# Side-chain replacements in a nanobody directed at YhcF

## The starting design

The starting design is a 122-residue nanobody modelled against a largely helical surface of YhcF, a GntR-family transcriptional regulator from Cellulomonas sp. SLBN-39. All structures and effects on binding described here come from computation, not experiment.

Target sequence, possibly a single domain: MPVYEQIRGQVAGLVQIGVLRGGERLPSVRALASDLGVAVNTVARAYQELQAGGYVVTSRRGGTQVVGSPPTHDLGPVREAAAVLARRARDLGVDADSVHAFVAEAIRLEEAADGS

Starting binder: EVQLQASGGGFVQPGGSLRLSCAASGSTSILIAVGWFRQAPGKEREFVSAILRFSGRKSYYADSVKGRFTISRDNSKNTVYLQMNSLRAEDTATYYCAPSQSLFGNGSYDYWGQGTQVTVSS

Backbone model:
């Protein structure tokens, strides 16, 4: 699991259980990177993914703040899996139609395993 | 993958104290927060306390335990502690420690492992 996804998932979890409340500010990217001993760009990526997932908003004056109405379902792991798939498809020269067909088949297999 | 092991449970009389430990092994994962959760038989698992690395060691507590429980972290031993004072019968439960993302069912983070039993009884 990439480090930025570990950071994203843990912060999203804290928001979901109400430990990080709406309007609460997160540390700056640099401060958190220093606390965790990771690259600044790794934390920046995690904050971008938190914003894309609807957990936080970033402003020039207020930094990064937790939203008042966060998502009830965390899609971050699904987005990360799709990014990995897209990268592997590009590396192997697999076209988009083939990727869509692979995903459709994988979904059919999962539905068969879940449905009884 | 981070393995978190809870220990230190036992039998104690009302008003007594216990100290739980949560040890992380394999320190190959980033840990922003460690949380304590508890579950009594027939009840849902509930949040007890968490300690964050945000700006030092910011700590959070469920209302039911504020003033009685103290969470702390010893970075030299990679261990989180839950000091439980003024214990009551309603604190009887299995106590679990976990990283904060375990609430989302994220693969290997979905499993709580074995907890430690705390029983408060005369």
């Amino acid at each position: 699991m990439p480090v930025y996804e570990q950071i994203r998932g843990q912060v999203a979890g804290l928001v979901q259980i109400g430990v990080l409340r709406g309007g609460e500010r997160l540390p700056s990217v640099r401060a958190l990177a220093s606390d965790l001993g990771v690259a600044v760009n790794t934390v920046a990526r995690a904050y971008q993914e938190l914003q894309a997932g609807g957990y936080v908003v970033t402003s020039r004056r207020g930094g990064t703040q937790v939203v008042g109405s966060p998502p009830t379902h965390d899609l971050g792991p699904v987005r990360e899996a799709a990014a990995v798939l897209a990268r592997r498809a590009r590396d192997l020269g697999v076209d988009a139609d083939s990727v869509h067909a692979f995903v459709a088949e994988a979904i059919r297999l999962e539905e068969a395993a879940d449905g009884s | 993958e981070v393995q978190l092991q809870a220990s230190g449970g036992g039998f104690v009389q009302p008003g007594g104290s216990l100290r739980l430990s949560c040890a992380a092994s394999g320190s190959t994962s980033i840990l922003i927060a460690v949380g304590w959760f508890r579950q009594a038989p027939g009840k849902e698992r509930e949040f007890v306390s968490a300690i964050l690395r945000f700006s030092g060691r910011k700590s959070y507590y469920a209302d039911s335990v504020k003033g009685r429980f103290t969470i702390s972290r010893d970075n030299s031993k990679n261990t989180v502690y839950l000091q439980m004072n003024s214990l009551r019968a309603e604190d009887t439960a299995t106590y679990y420690c976990a990283p904060s993302q375990s609430l989302f069912g994220n693969g290997s983070y979905d499993y709580w492992g074995q907890g430690t039993q705390v029983t408060v009884s005369s």

Numbering is sequential along each chain and follows no antibody scheme.

In CDR1, binder Ile30, Ile32 and Ala33 form backbone hydrogen bonds to target Gln10, while their side chains reach a nonpolar patch comprising Val3, Ile7, Leu14, Leu36 and Val38. CDR2 extends toward target Leu20, Pro27, Leu32 and Asp35, and its Lys58 forms a salt bridge with Glu24. Framework residues Phe47 and Tyr60 meet target Val19. CDR3 follows the target helix from Gly9 to Ile17 and also reaches Asp74.

## L31I

The binder is altered by L31I in CDR1, and its predicted grip on the target stays about the same. Leucine and isoleucine both only graze target Gln10 and Leu36, so moving the side-chain branch probably matters little at this peripheral position. The starting design is retained.

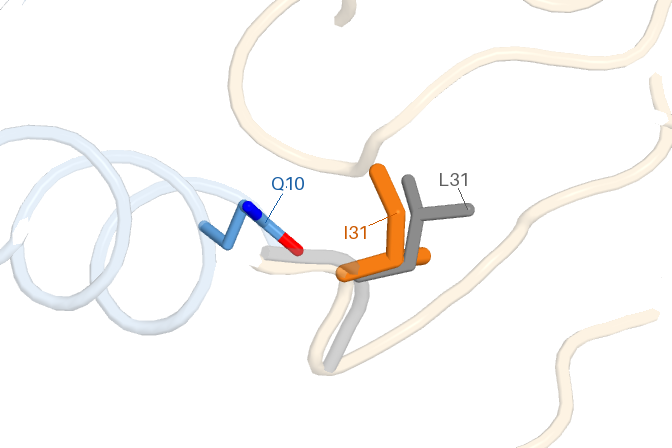
L31I beside target Gln10, with the old side chain in gray, the new one in orange and target residues in blue. In every panel, a dashed line is a polar contact in that particular model; some don't hold up in repeat predictions, and the text doesn't count them.

## Y109N

Variant Y109N, in CDR3, is predicted to be roughly affinity-preserving. Neither the aromatic ring nor the smaller amide holds a consistent contact with the target, which plausibly explains the indifference. The replacement is not carried forward.

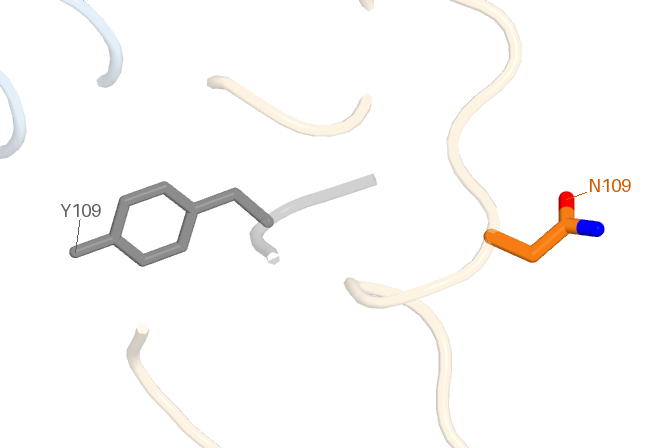
Y109N, with the old binder overlaid on the new pose and no target residue near enough to draw.

## A33D

After A33D in CDR1, the binder shows a loss in predicted affinity relative to the starting design. Ala33 touches target Leu14 and hydrogen-bonds to Gln10 through its backbone. The aspartate variant cannot be placed reliably on the target, so its contacts are unknown. A larger, charged group may be hard to accommodate beside a leucine, and alanine stays.

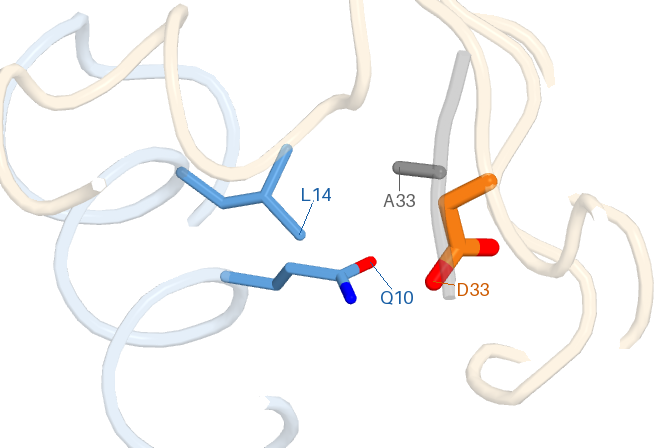
A33D near target Gln10 and Leu14, with the variant superimposed on the earlier design's pose.

## L103V

L103V, in CDR3, counts as a win for predicted binding. Leucine touches only target Ile17, whereas valine lies against Gly13, Gln16 and Ile17. Binder Ser100 also gains Gly13, Phe104 reaches Tyr55 and Tyr109 reaches Glu5, although Phe54 loses Leu26.

Glycine has no side chain and leaves a shallow place on the helix, where the shorter valine may let CDR3 settle closer. This variant becomes the best design so far.

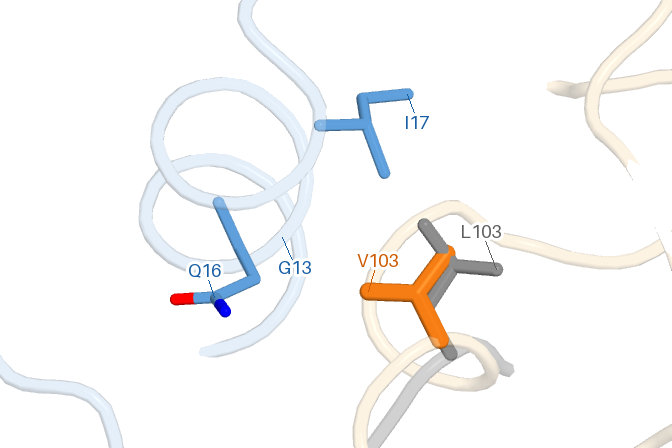
L103V with target Gly13, Gln16 and Ile17.

## Q101T

With Q101T in CDR3, computed affinity falls below that of the best design so far. Threonine keeps glutamine's contacts with target Gly9 and Gln10, and binder Phe104 gains Ile17. However, binder Leu52 loses Val19, Pro99 loses Gln10 and Val103 loses Gln16. The cost therefore seems to come from a shift in how the binder sits. Gln101 is kept.

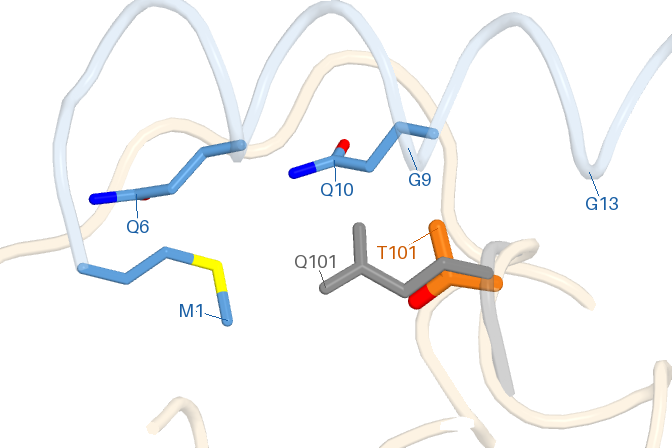
Q101T with target Met1, Gln6, Gly9, Gln10 and Gly13.

## A33I

With A33I in CDR1, affinity is expected to decrease. Isoleucine preserves the backbone hydrogen bond to target Gln10 and the contact with Leu14, and adds packing against Gln10. Elsewhere, binder Ile30 leaves Leu36, Leu52 leaves Val19, and Arg53 loses its hydrogen bond to the Asp35 backbone.

Both a charged and a nonpolar replacement fare worse than alanine, suggesting that space is limited here. Ala33 remains.

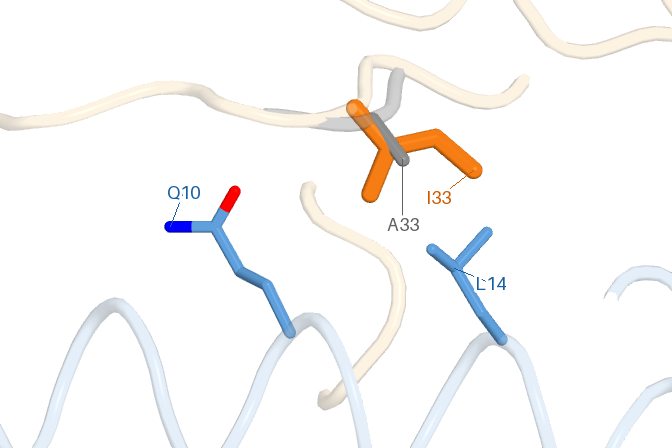
A33I with target Gln10 and Leu14.

## L31W

The binder is altered by L31W in CDR1, which loosens its modelled grip. Tryptophan merely brushes target Gln10 and Leu36, adding little to leucine's marginal contact. Meanwhile, binder Ala33 loses its backbone hydrogen bond to Gln10, Ser100 loses Gly13 and Val103 loses Gln16. This position tolerates a similarly sized isoleucine, but the bulky indole appears to disturb its surroundings and is discarded.

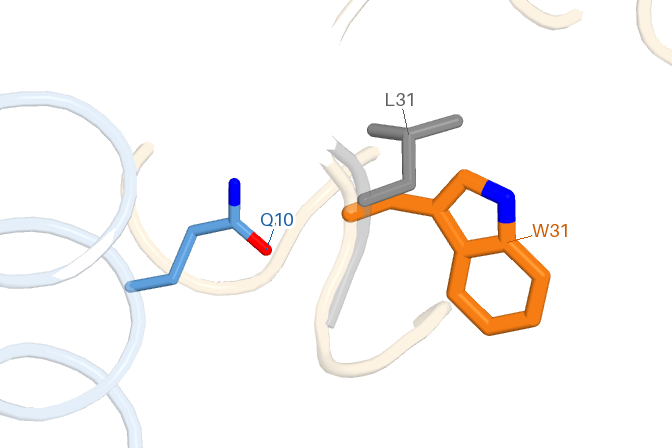
L31W next to target Gln10.

## V103A

Variant V103A, in CDR3, is computed to be affinity-lowering. Alanine retains target Ile17 but gives up valine's contacts with Gly13 and Gln16, and binder Gln101 loses Gln10. Together with the leucine result, this suggests a preferred size: alanine fills too little of the space, while leucine fits the helix less closely. Val103 stays.

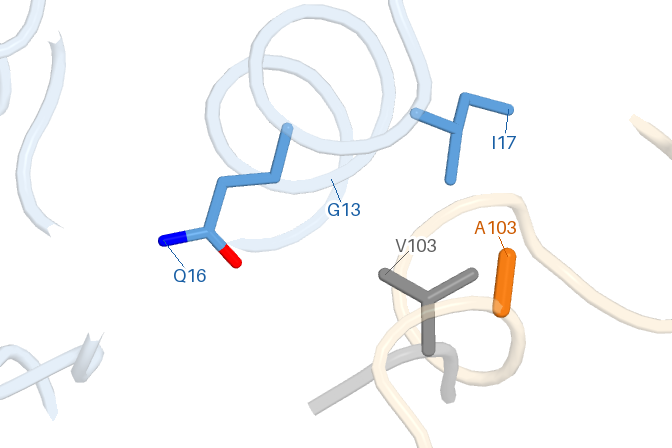
V103A with target Gly13, Gln16 and Ile17.

## F54Y

After F54Y in CDR2, predicted affinity is lower than that of the best design so far. Phenylalanine rests among target Leu20, Pro27 and Leu32. Tyrosine keeps Pro27 and Leu32 but exchanges Leu20 for Asp35. Binder Arg53 loses both its hydrogen bond to the Asp35 backbone and its contact with Leu36, and Leu52 loses Val19.

The added hydroxyl probably suits this nonpolar pocket poorly and displaces the loop. Phe54 is retained.

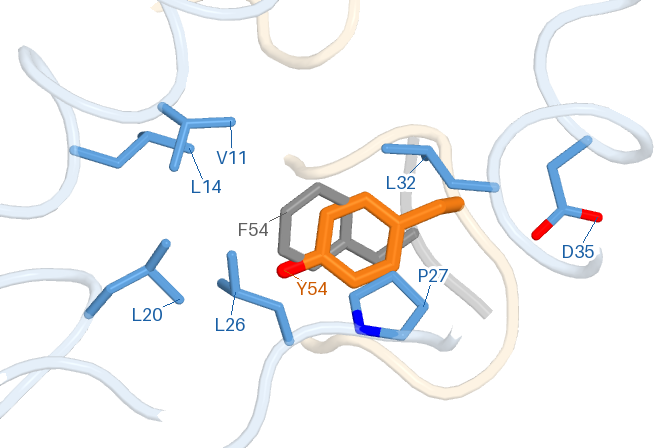
F54Y among target Val11, Leu14, Leu20, Leu26, Pro27, Leu32 and Asp35.

## I30L

I30L, in CDR1, comes out ahead in predicted binding. Isoleucine touches target Val3, Leu36 and Val38, with backbone hydrogen bonds to Gln6 and Gln10. Leucine keeps only the Val3 contact and the bond to Gln10, and binder Pro99 loses its packing against Gln10.

The contacts do not explain the gain, although moving the branch away from the backbone might ease the loop's fit. The best design so far now carries L103V and I30L.

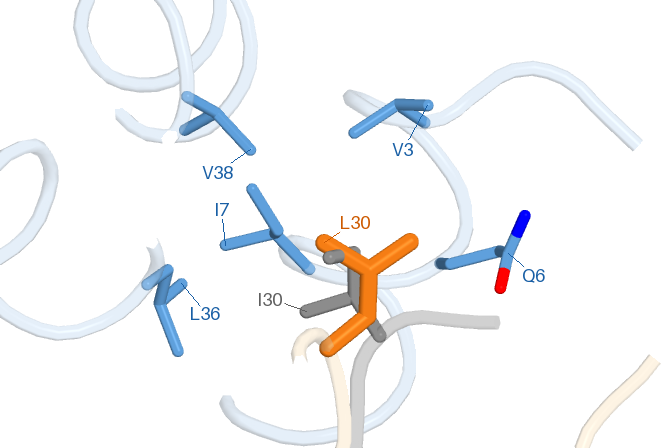
I30L with target Val3, Gln6, Ile7, Leu36 and Val38.

## I32T

With I32T in CDR1, modelled affinity falls sharply. Ile32 lies against target Ile7, Gln10 and Leu36 and hydrogen-bonds to Gln10 through its backbone. With threonine, no dependable binding arrangement emerges. Threonine is also branched next to the backbone, but it is smaller and polar, so the result suggests that nonpolar bulk here anchors CDR1. Ile32 stays.

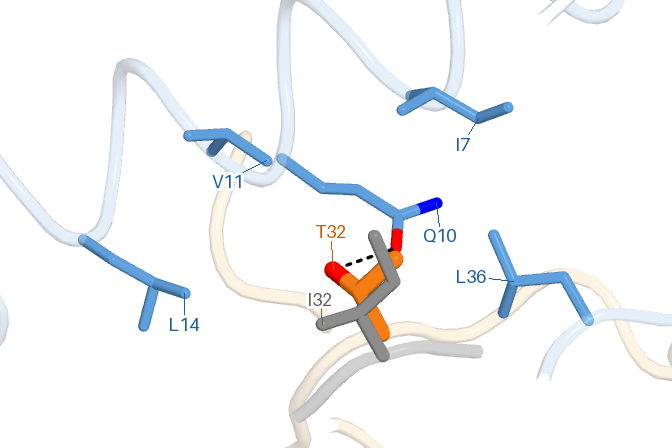
I32T with target Ile7, Gln10, Val11, Leu14 and Leu36.

## S29I

In the case of S29I in CDR1, affinity is predicted to decline. Serine only skims target Leu36, and isoleucine makes similarly faint contact with Gln6 and Gln10. Binder Leu30 gains a backbone hydrogen bond to Gln6, Ala33 gains packing against Gln10, and the salt bridge from Lys58 to Glu24 reappears. Against this, Leu30 loses Val3 and Leu52 loses Val19.

These mixed changes give no clear explanation, though the lost nonpolar contacts may outweigh the gains. Ser29 is kept.

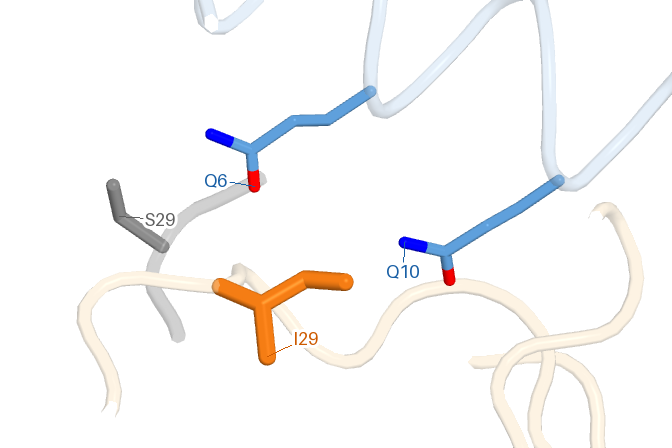
S29I near target Gln6 and Gln10, with the old binder overlaid on the new pose.

## F104Y

The binder is altered by F104Y in CDR3, and its computed hold on the target weakens. Phenylalanine covers target Ala12, Gly13, Gln16 and Asp74. Tyrosine instead lies against His73 and Asp74 and hydrogen-bonds to His73, while binder Val103 loses Gln16. The new hydrogen bond apparently fails to repay the lost packing along the helix, and the replacement is dropped.

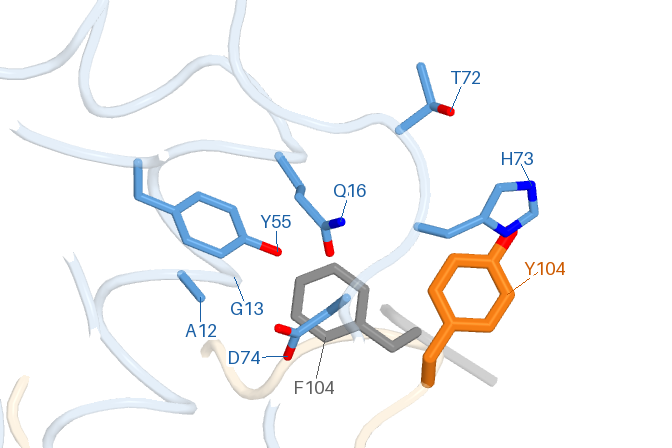
F104Y with target Ala12, Gly13, Gln16, Tyr55, Thr72, His73 and Asp74.

## L52F

Variant L52F, in CDR2, is predicted to be strongly affinity-lowering. Both side chains touch target Leu14 and Val19, so the contacts do not account for the large loss. One possibility is that the broad, rigid ring crowds a space that leucine already fills. Leu52 remains.

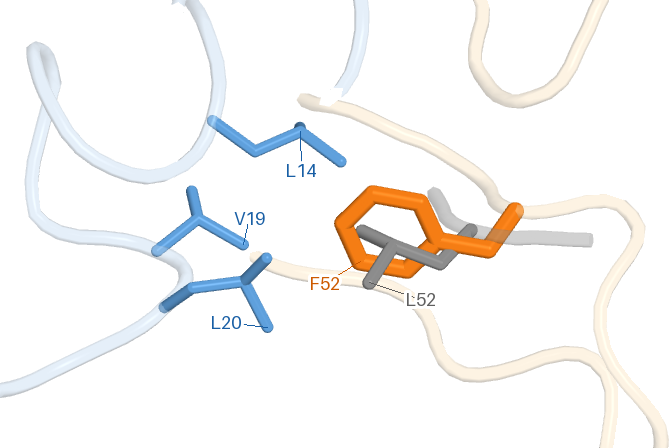
L52F with target Leu14, Val19 and Leu20.

## P99L

After P99L in CDR3, the binder shows a large loss in predicted affinity relative to the best design so far. Leucine makes firmer contact with target Gln10 than proline does, but binder Ser100 loses its packing against Gln10 and Leu30 loses Val3. Proline restricts the backbone and may set the path of CDR3 at its base. Pro99 is retained.

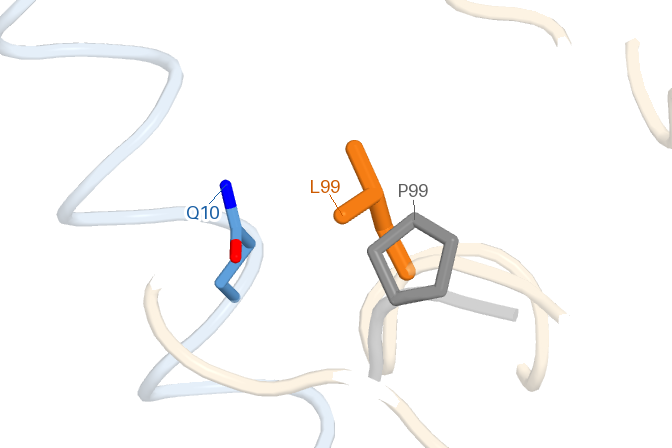
P99L beside target Gln10.

## P99Y

P99Y, at the same position, counts as a loss for predicted binding. Proline grazes target Gln10, whereas tyrosine finds no lasting partner. Binder Val103 also loses Gln16, and Phe104 loses Ala12.

The penalty is smaller than with leucine, so bulk alone is an unlikely cause. Both results fit a role for proline in shaping the loop, and it stays.

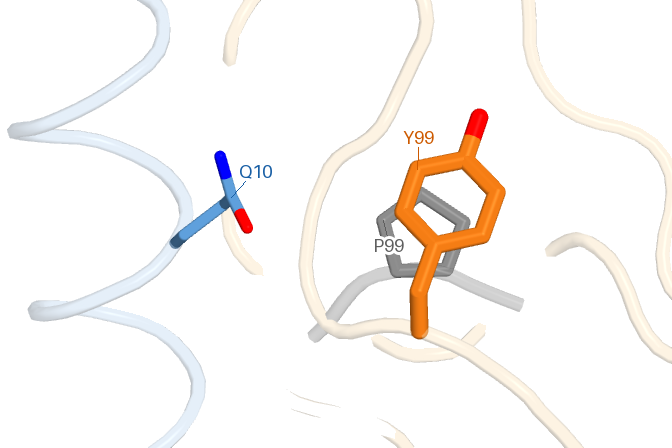
P99Y beside target Gln10.

## S100I

With S100I in CDR3, predicted affinity rises. Serine hydrogen-bonds to the backbone of target Gln10 and touches Gln10, Gly13 and Leu14. Isoleucine gives up Gln10 and spans Gly13, Leu14 and Ile17, a nonpolar strip on one face of the helix.

The loop's other contacts also change. Binder Ser102 gains a backbone-to-backbone hydrogen bond with Gly9, contact with Ala12 and a hydrogen bond to Asp74, while Gln101 leaves Gly9 and Gln10, and Val103 leaves Gly13. Better nonpolar coverage and the new Ser102 bonds may both contribute. The replacement is carried forward.

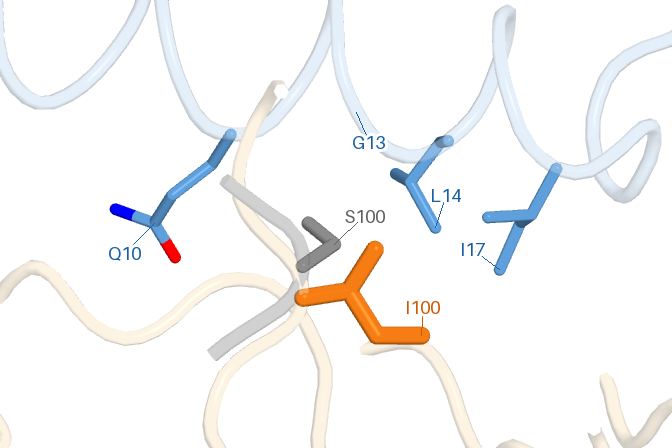
S100I with target Gln10, Gly13, Leu14 and Ile17.

## The final design

The best design overall combines I30L, S100I and L103V. It is predicted to bind far better than the starting design, although confidence in its modelled interface is only moderate.

Final binder: EVQLQASGGGFVQPGGSLRLSCAASGSTSLLIAVGWFRQAPGKEREFVSAILRFSGRKSYYADSVKGRFTISRDNSKNTVYLQMNSLRAEDTATYYCAPIQSVFGNGSYDYWGQGTQVTVSS

CDR1 and CDR2 occupy broadly their original sites, while CDR3 sits differently. Binder Val103 now forms a backbone hydrogen bond to target Gln16, Phe104 rests against Leu75 and Val78, and the Gly105 backbone bonds to His73.

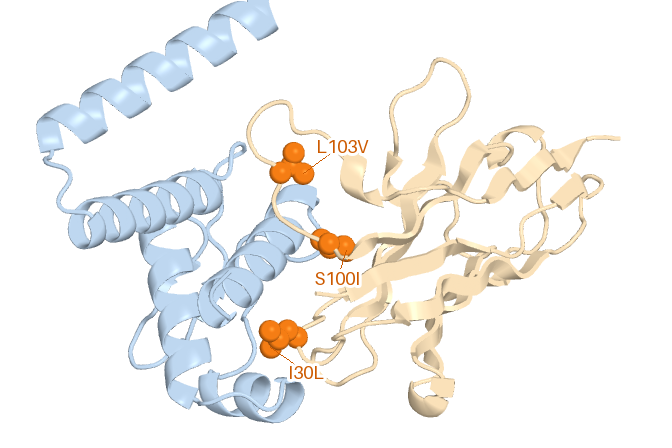
The final complex, with the target in pale blue, the binder in pale orange and side chains that differ from the start as orange spheres.

## What the predictions favor for this target

The predictions favor closely fitted nonpolar side chains along the target helix bearing Gln10, Gly13, Leu14 and Ile17. In CDR1, binder Ile32 covers Ile7 and Leu36, Leu30 meets Val3, and both hold Gln10 through backbone hydrogen bonds. Position 33 is best left as small as alanine. In CDR2, leucine at 52 suits target Leu14 and Val19, and phenylalanine at 54 suits the Leu20, Pro27 and Leu32 pocket. Framework Phe47 and Tyr60 also cover Val19, but no variant tests them.

In CDR3, the favored pattern is proline at 99, isoleucine at 100, a compact valine at 103 and phenylalanine at 104. Glutamine is preferred to threonine at 101, judged only before S100I.

The predictions argue against polar replacements at binder positions 32 and 33, added hydroxyls on the rings at 54 and 104, extra bulk at 29, 31, 33 and 52, and loss of Pro99. An added contact or hydrogen bond is no assurance of a predicted gain, particularly when nonpolar packing is lost elsewhere.